# Changing a minibinder against a DUF2185 domain

The starting design was a 64-residue minibinder set against a DUF2185 domain-containing protein from the Terrabacteria group.

Target: MEINKEWKFNDVENTAVFTTMQVINEDMPILYVSHDEEDGAWQFHHGENINIEDAMIVSLAHMVYLDGTLTQLVDLPLGWIATRKSINDSWKKERK

Starting design: MRERRRRRQTDIVNGVIVAEEDLLMSERTLARFAEILERRFENVVIEDGKLVASDDDNRVVIER

Here is the predicted structure of the unmutated complex.
Amino acid sequence: MEINKEWKFNDVENTAVFTTMQVINEDMPILYVSHDEEDGAWQFHHGENINIEDAMIVSLAHMVYLDGTLTQLVDLPLGWIATRKSINDSWKKERK
Amino acid sequence: MRERRRRRQTDIVNGVIVAEEDLLMSERTLARFAEILERRFENVVIEDGKLVASDDDNRVVIER
């Protein structure tokens, strides 16, 4: 039984994106996503007090592999964020 | 081995994925990525439009 997933983001799979050591090394859930207006960057993290010392650079595909619900955000506009209270809750999208 | 690691653990060194395809960045994000890399690697330079970070053990490249 194989999982067949189509790439849904406009950004290519190897696009460099921001995340945090908390998400990658500590398996904390992705609860906050931003699509930054300033430079078009994507950020994925647990939310709250993010320090640059904890920042990690990974591919967009890596983040989608970790959490497929991120594909619900392919239409998140520049300057918007998406948040949720847990991995089981729906994304709430809003302008930052 | 790497395929099995894709789910939870990849070859991530100093906060950057290693041994995958070179990552792509926009010119606008270069300064942000460079700032992160300079905190983690001994050498960070721009060569032929590529951001290249290295130290004794590691080398990563992010392309435009």

The binder's second strand made backbone hydrogen bonds with target N14, A16 and I57. Its first helix laid F33 and I36 across a hydrophobic patch formed by target A16, F18, A55 and I57, while R32 and R39 formed salt bridges with target D36, D39 and E53.

All structures and binding effects here came from calculation, not experiment. Each mutant was built on the baseline, the best design up to that point. Residues belong to the binder unless marked as the target's.

Mutant 1. R32T/E35I changed two helix residues: R32, which paired with target D36 and D39, and E35, which grazed target I52. After these changes, predicted affinity was lower. No reliable binding pose emerged. Threonine is too short and uncharged to replace those salt bridges, a plausible cause, though E35I may have contributed.

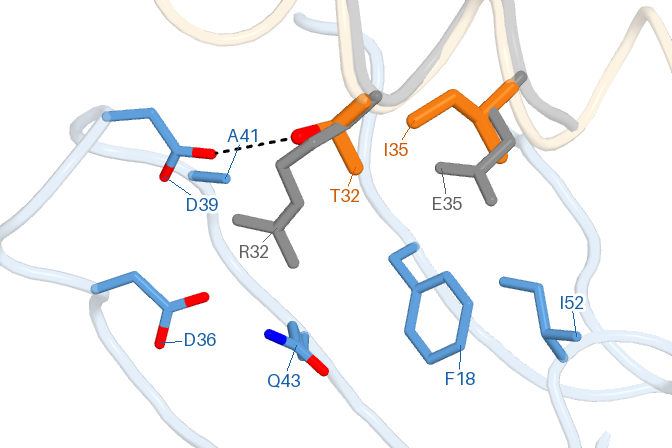
R32T/E35I near target D36, D39 and I52, with old side chains gray, new ones orange and target residues blue. Here and below, any dashes link polar atoms that lie close in one sampled model; some don't hold up in repeat predictions, and the text doesn't count them.

Mutant 2. R2N/R39Y changed a loop residue without steady target contact and a helix arginine that touched target I52 and paired with target E53. This variant was predicted to bind more tightly and became the baseline. Y39 lay against both target residues, while N2 made no steady contact. The ring's broad surface may have outweighed the lost salt bridge, but neither change was tested alone.

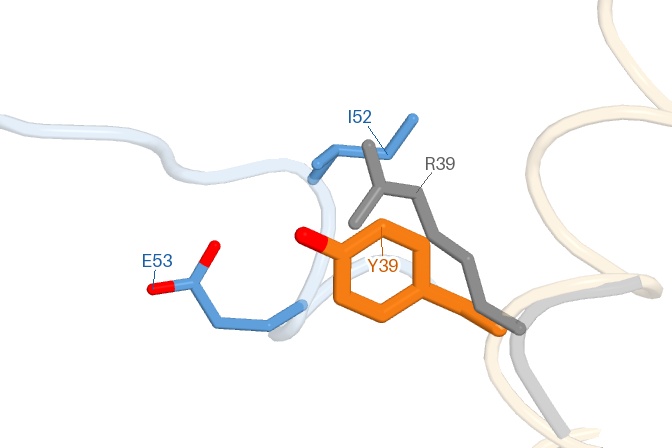
R39Y beside target I52 and E53.

Mutant 3. I36M replaced the helix isoleucine resting on target F18, I52, A55 and I57. Modelled engagement of the target waned sharply, and no dependable pose was found. In this arrangement of the interface, a longer, more flexible side chain may have fitted the patch poorly.

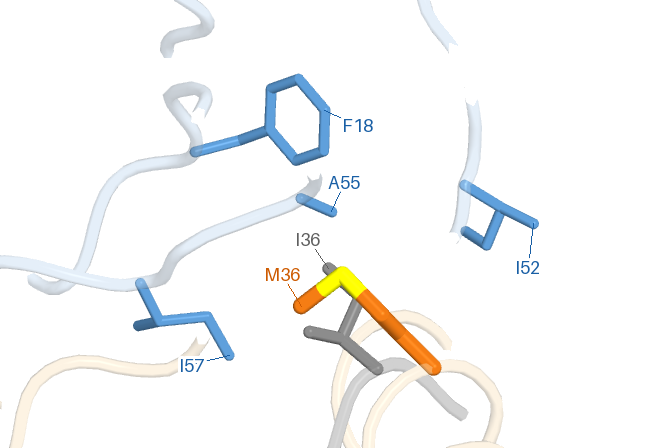
I36M among target F18, I52, A55 and I57.

Mutant 4. R4L/R6P changed a loop arginine and a first-strand arginine, neither in steady contact with the baseline's target. In a word, the prediction was worse. Neither new residue made steady contact, but I12 lost target M56, E35 lost target I52, and R28 lost its hydrogen bond to target E37. Proline lacks a backbone NH and may have distorted the strand.

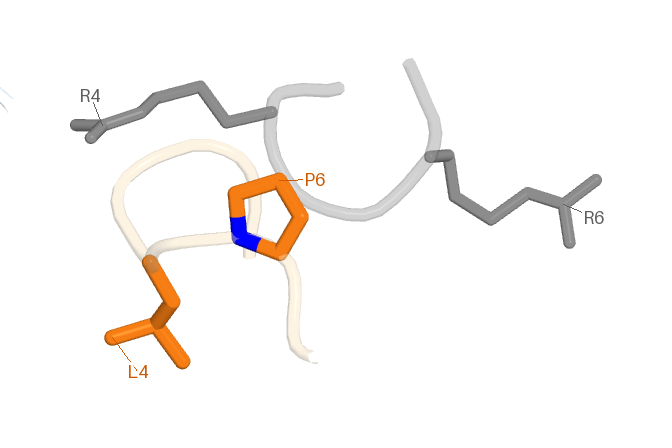
R4L/R6P, with the old binder laid onto the new pose and no target residue close enough to draw.

Mutant 5. L23N/F33H changed a strand leucine touching target A16, V58 and S59, and a helix phenylalanine touching target A16, V17 and I57. Predicted affinity fell far below the baseline. The binder could not be placed with confidence, probably because two polar side chains now faced a largely nonpolar surface.

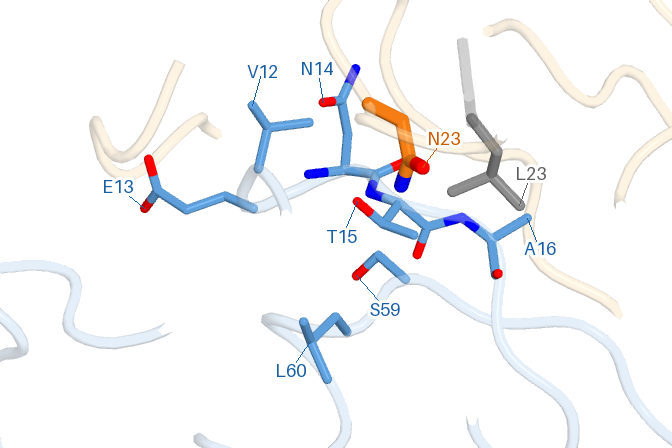
L23N near target A16 and S59, with the variant laid onto the earlier design's pose.

Mutant 6. I36L swapped the isoleucine on target F18, I52, A55 and I57 for its isomer. The variant behaved as a weaker binder in the model. Leucine reached the same target residues, so the contacts did not explain the loss; its different branching may have fitted less snugly.

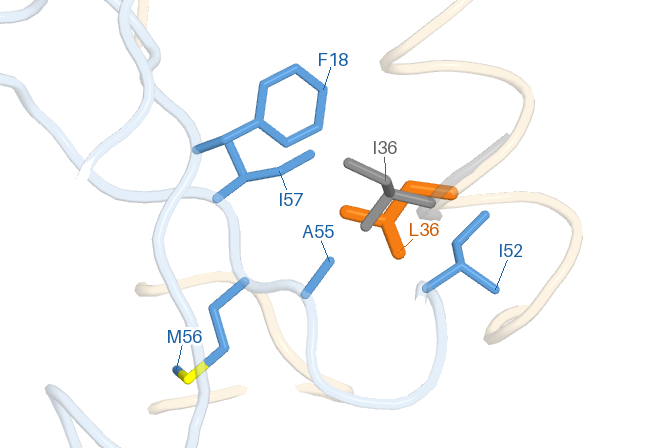
I36L among target F18, I52, A55 and I57.

Mutant 7. R28V/I62T changed a helix arginine that hydrogen-bonded to the backbone of target E37 and E38 and touched target D39, plus a fifth-strand isoleucine touching target I57. Afterwards, predicted affinity was much lower, with no trustworthy pose. Valine offers an acidic loop no polar group, and threonine makes a poorer hydrophobic contact than isoleucine; either could have mattered.

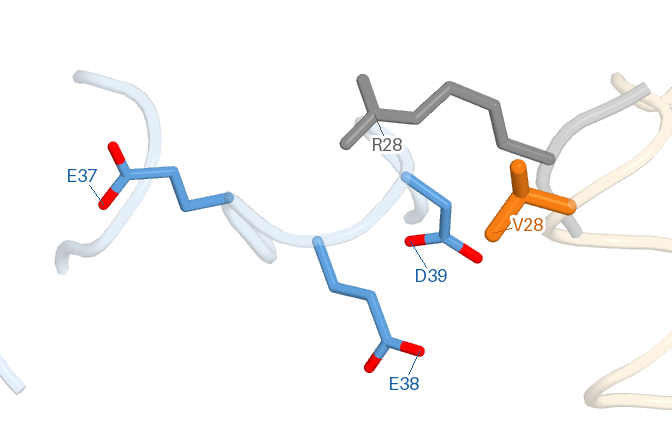
R28V beside target E37, E38 and D39.

Mutant 8. R32H/I36L changed the arginine paired with target D36 and D39 and the isoleucine on the hydrophobic patch. This variant was expected to bind far less tightly, and its placement was uncertain. I36L alone had cost less, which implicated R32H: histidine is shorter than arginine and mostly uncharged.

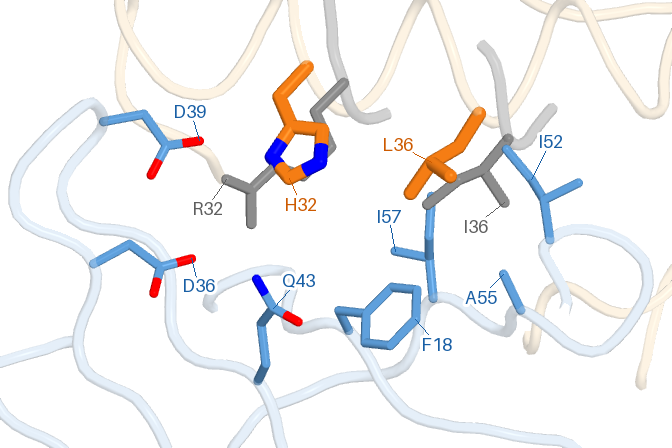
R32H/I36L near target F18, D36, D39 and I57.

Mutant 9. E21L/D22T changed second-strand neighbours: E21 touched target N14, and D22 hydrogen-bonded to it through the backbone. Predicted engagement waned steeply, and the model settled on no clear pose. Removing two acidic side chains may have disturbed how this strand met the target loop, though their effects could not be separated.

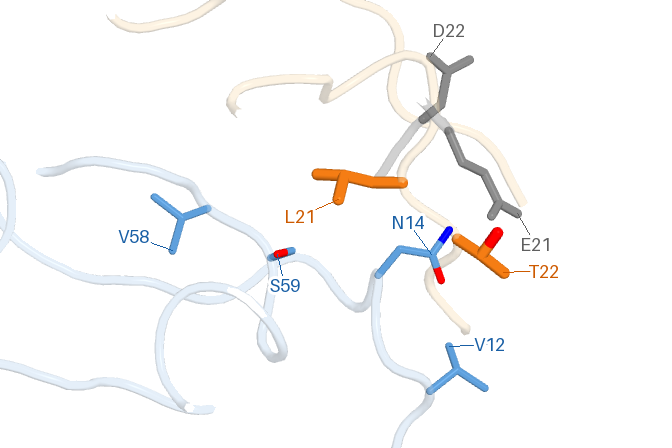
E21L/D22T near target N14 and S59, with the variant laid onto the earlier design's pose.

Mutant 10. R4L/R28T changed the loop arginine that lacked steady contact and the helix arginine lying along target E37, E38 and D39. The computed verdict was far better, and both changes joined the baseline. L4 made no steady contact, while T28 nestled against target E38 and D39. M25 gained target A16, and T29 gained target F18 and a hydrogen bond to target D39. Meanwhile, I12 left target M56, and G15 and I17 lost their backbone bonds to target I57. A small polar residue at position 28 may have let the helix settle differently, although R28T was never isolated.

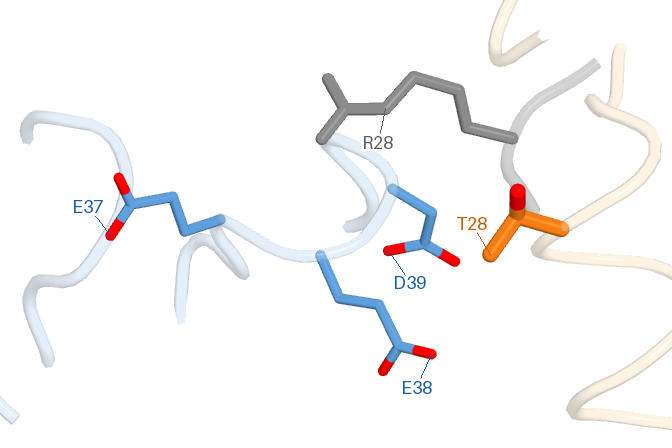
R28T beside target E37, E38 and D39.

Mutant 11. L24Q replaced a strand leucine that touched target N14 and made backbone hydrogen bonds with target N14 and A16. Predicted affinity fell a long way. Glutamine kept those contacts, but the pose shifted: M25 lost target A16, T28 lost target E38 and T29 lost target F18, despite gains along the second strand. Leucine's nonpolar side chain probably helped hold the binder in position.

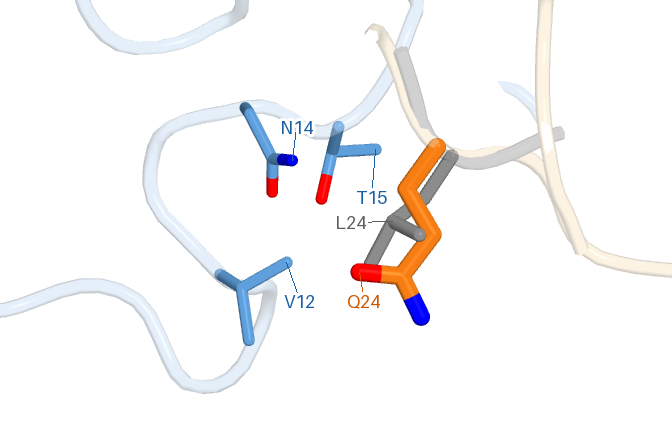
L24Q near target V12, N14 and T15.

Mutant 12. R32L/F33L changed adjacent helix residues. R32 now touched target F18 and paired with target D36, E38 and D39; F33 covered target F18, M56 and I57. The variant behaved as a severely compromised binder in the calculation and had no convincing pose. Losing the charge, the aromatic ring or both was the likely cause.

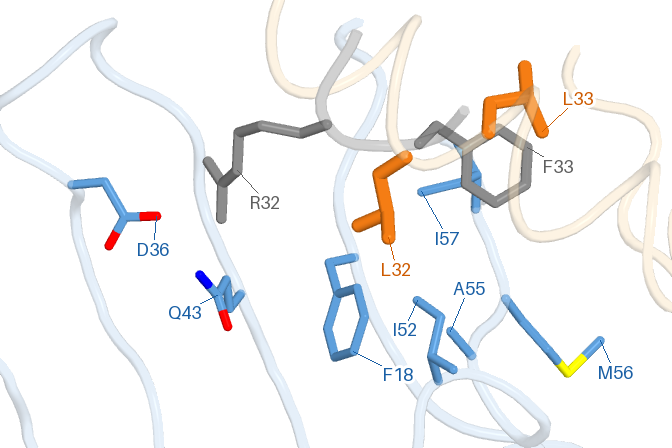
R32L/F33L near target F18, D36, M56 and I57.

Mutant 13. T29I/Y39R changed the threonine that touched target F18 and hydrogen-bonded to target D39, and the tyrosine on target I52 and E53. With these changes, predicted affinity was much lower. I29 touched target F18, D39 and A41 without the hydrogen bond, and R39 regained its salt bridge to target E53. The pose moved, breaking contacts from M25, T28 and F33 while forming others. The missing hydroxyl or ring may have been responsible.

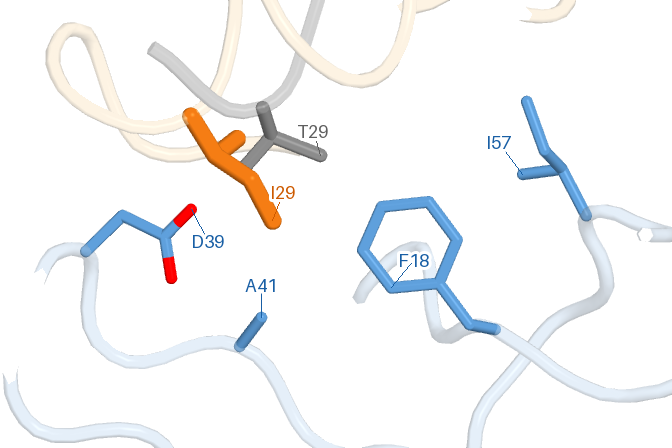
T29I near target F18, D39 and A41.

Mutant 14. R32K/F33M conservatively changed the arginine paired with target D36, E38 and D39 and the phenylalanine on target F18, M56 and I57. This variant was predicted to bind much less tightly. K32 kept its salt bridges to target E38 and D39 but missed target D36, and M33 reached only target I57. Charge and hydrophobicity alone seemed insufficient without arginine's forked tip and phenylalanine's flat ring.

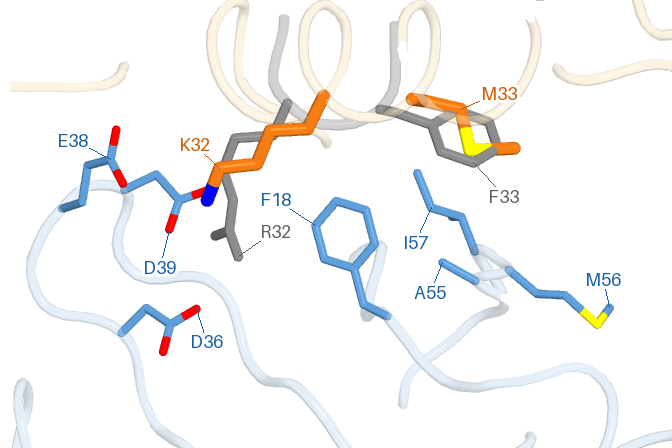
R32K/F33M near target F18, D36, E38, D39 and I57.

Mutant 15. I36M was tried on the newer baseline, where I36 touched target F18, I52 and A55 but no longer target I57. Modelled engagement intensified, and the change was kept. M36 touched the same target residues. Q9 gained a hydrogen bond to the backbone of target I57 and F33 reached target A55, while R40 lost its bond to the backbone of target E53. Since this change had fared badly in mutant 3, the rearrangement accompanying R4L/R28T had probably made room for methionine.

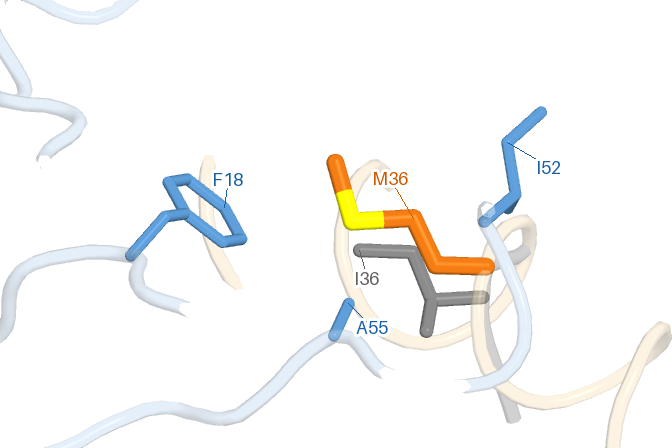
I36M among target F18, I52 and A55.

Mutant 16. M1Q/T28F changed the terminal methionine on target G40 and the threonine against target E38 and D39. Put briefly, the prediction was far worse. No credible pose remained. A bulky ring may have crowded the acidic loop, though M1Q could have shared the blame.

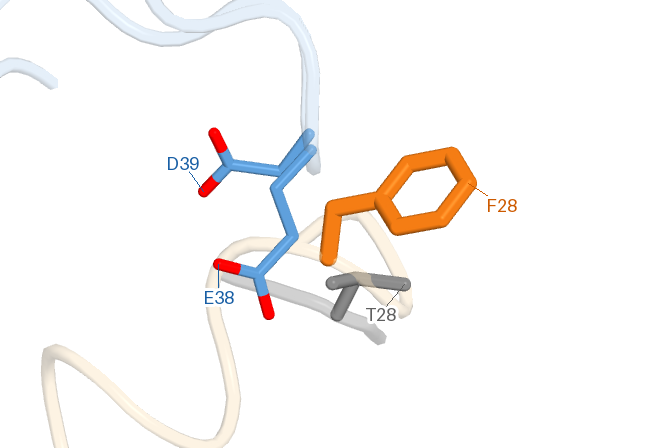
T28F beside target E38 and D39, with the variant laid onto the earlier design's pose.

Mutant 17. N2D/L24N changed a loop residue brushing target E38 and D39, and the leucine that touched target V12 and made backbone bonds with target N14 and A16. Computed affinity dropped steeply, leaving the pose unresolved. As with L24Q, a polar amide probably served poorly at position 24, and aspartate may have been repelled by the target's acidic loop.

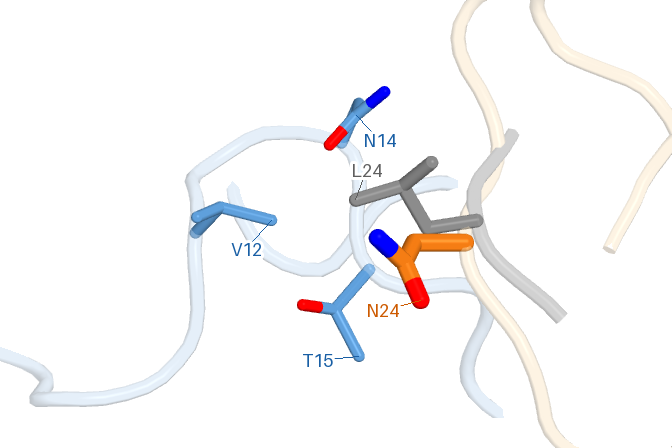
L24N near target V12, N14 and T15.

Mutant 18. L23S/T29K changed the leucine on target A16 and S59 and the threonine that touched target F18 and hydrogen-bonded to target D39. The variant behaved as a much poorer binder in the model, with no secure pose. Serine would give up nonpolar contact, and lysine, despite its suitable charge, may have been too long.

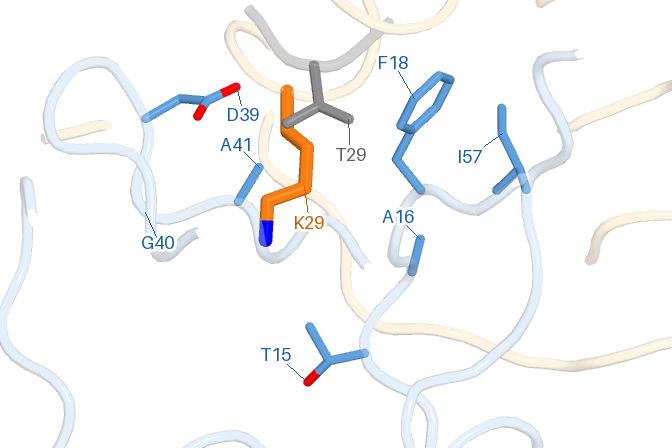
T29K near target F18, D39 and A41.

The best design overall was mutant 15. It carried R2N/R4L/R28T/I36M/R39Y, had a confidently modelled interface and was predicted to bind far better than the start.

Final design: MNELRRRRQTDIVNGVIVAEEDLLMSETTLARFAEMLEYRFENVVIEDGKLVASDDDNRVVIER

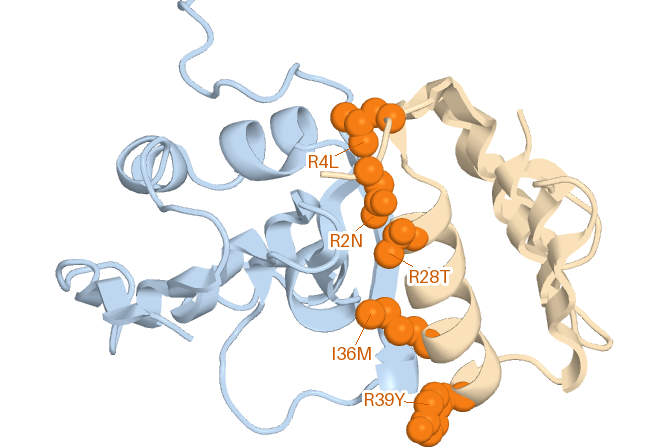
The final complex, with the target pale blue, the binder pale orange and side chains that differ from the start as orange spheres.

Against this target, the predictions favor a binder with a strand that pairs with the backbone of target N14 and A16, carrying nonpolar L23, L24 and M25 against target V12, A16, I57 and S59. They also favor a helix that covers target F18, I52 and A55 through I57 with an aromatic F33 and a hydrophobic residue at 36, where methionine was preferred only in the later arrangement. Tyrosine at 39 appears to suit target I52 and E53. The target's acidic D36, E38 and D39 seem best met by arginine at 32 and small, polar threonines at 28 and 29.

The predictions argue against polar side chains at 23 and 24, larger replacements for those threonines, proline in the first strand, and substitutes for R32 or F33. Most of these preferences rest on paired changes, so they are less certain than those for positions 24 and 36, which were tested alone.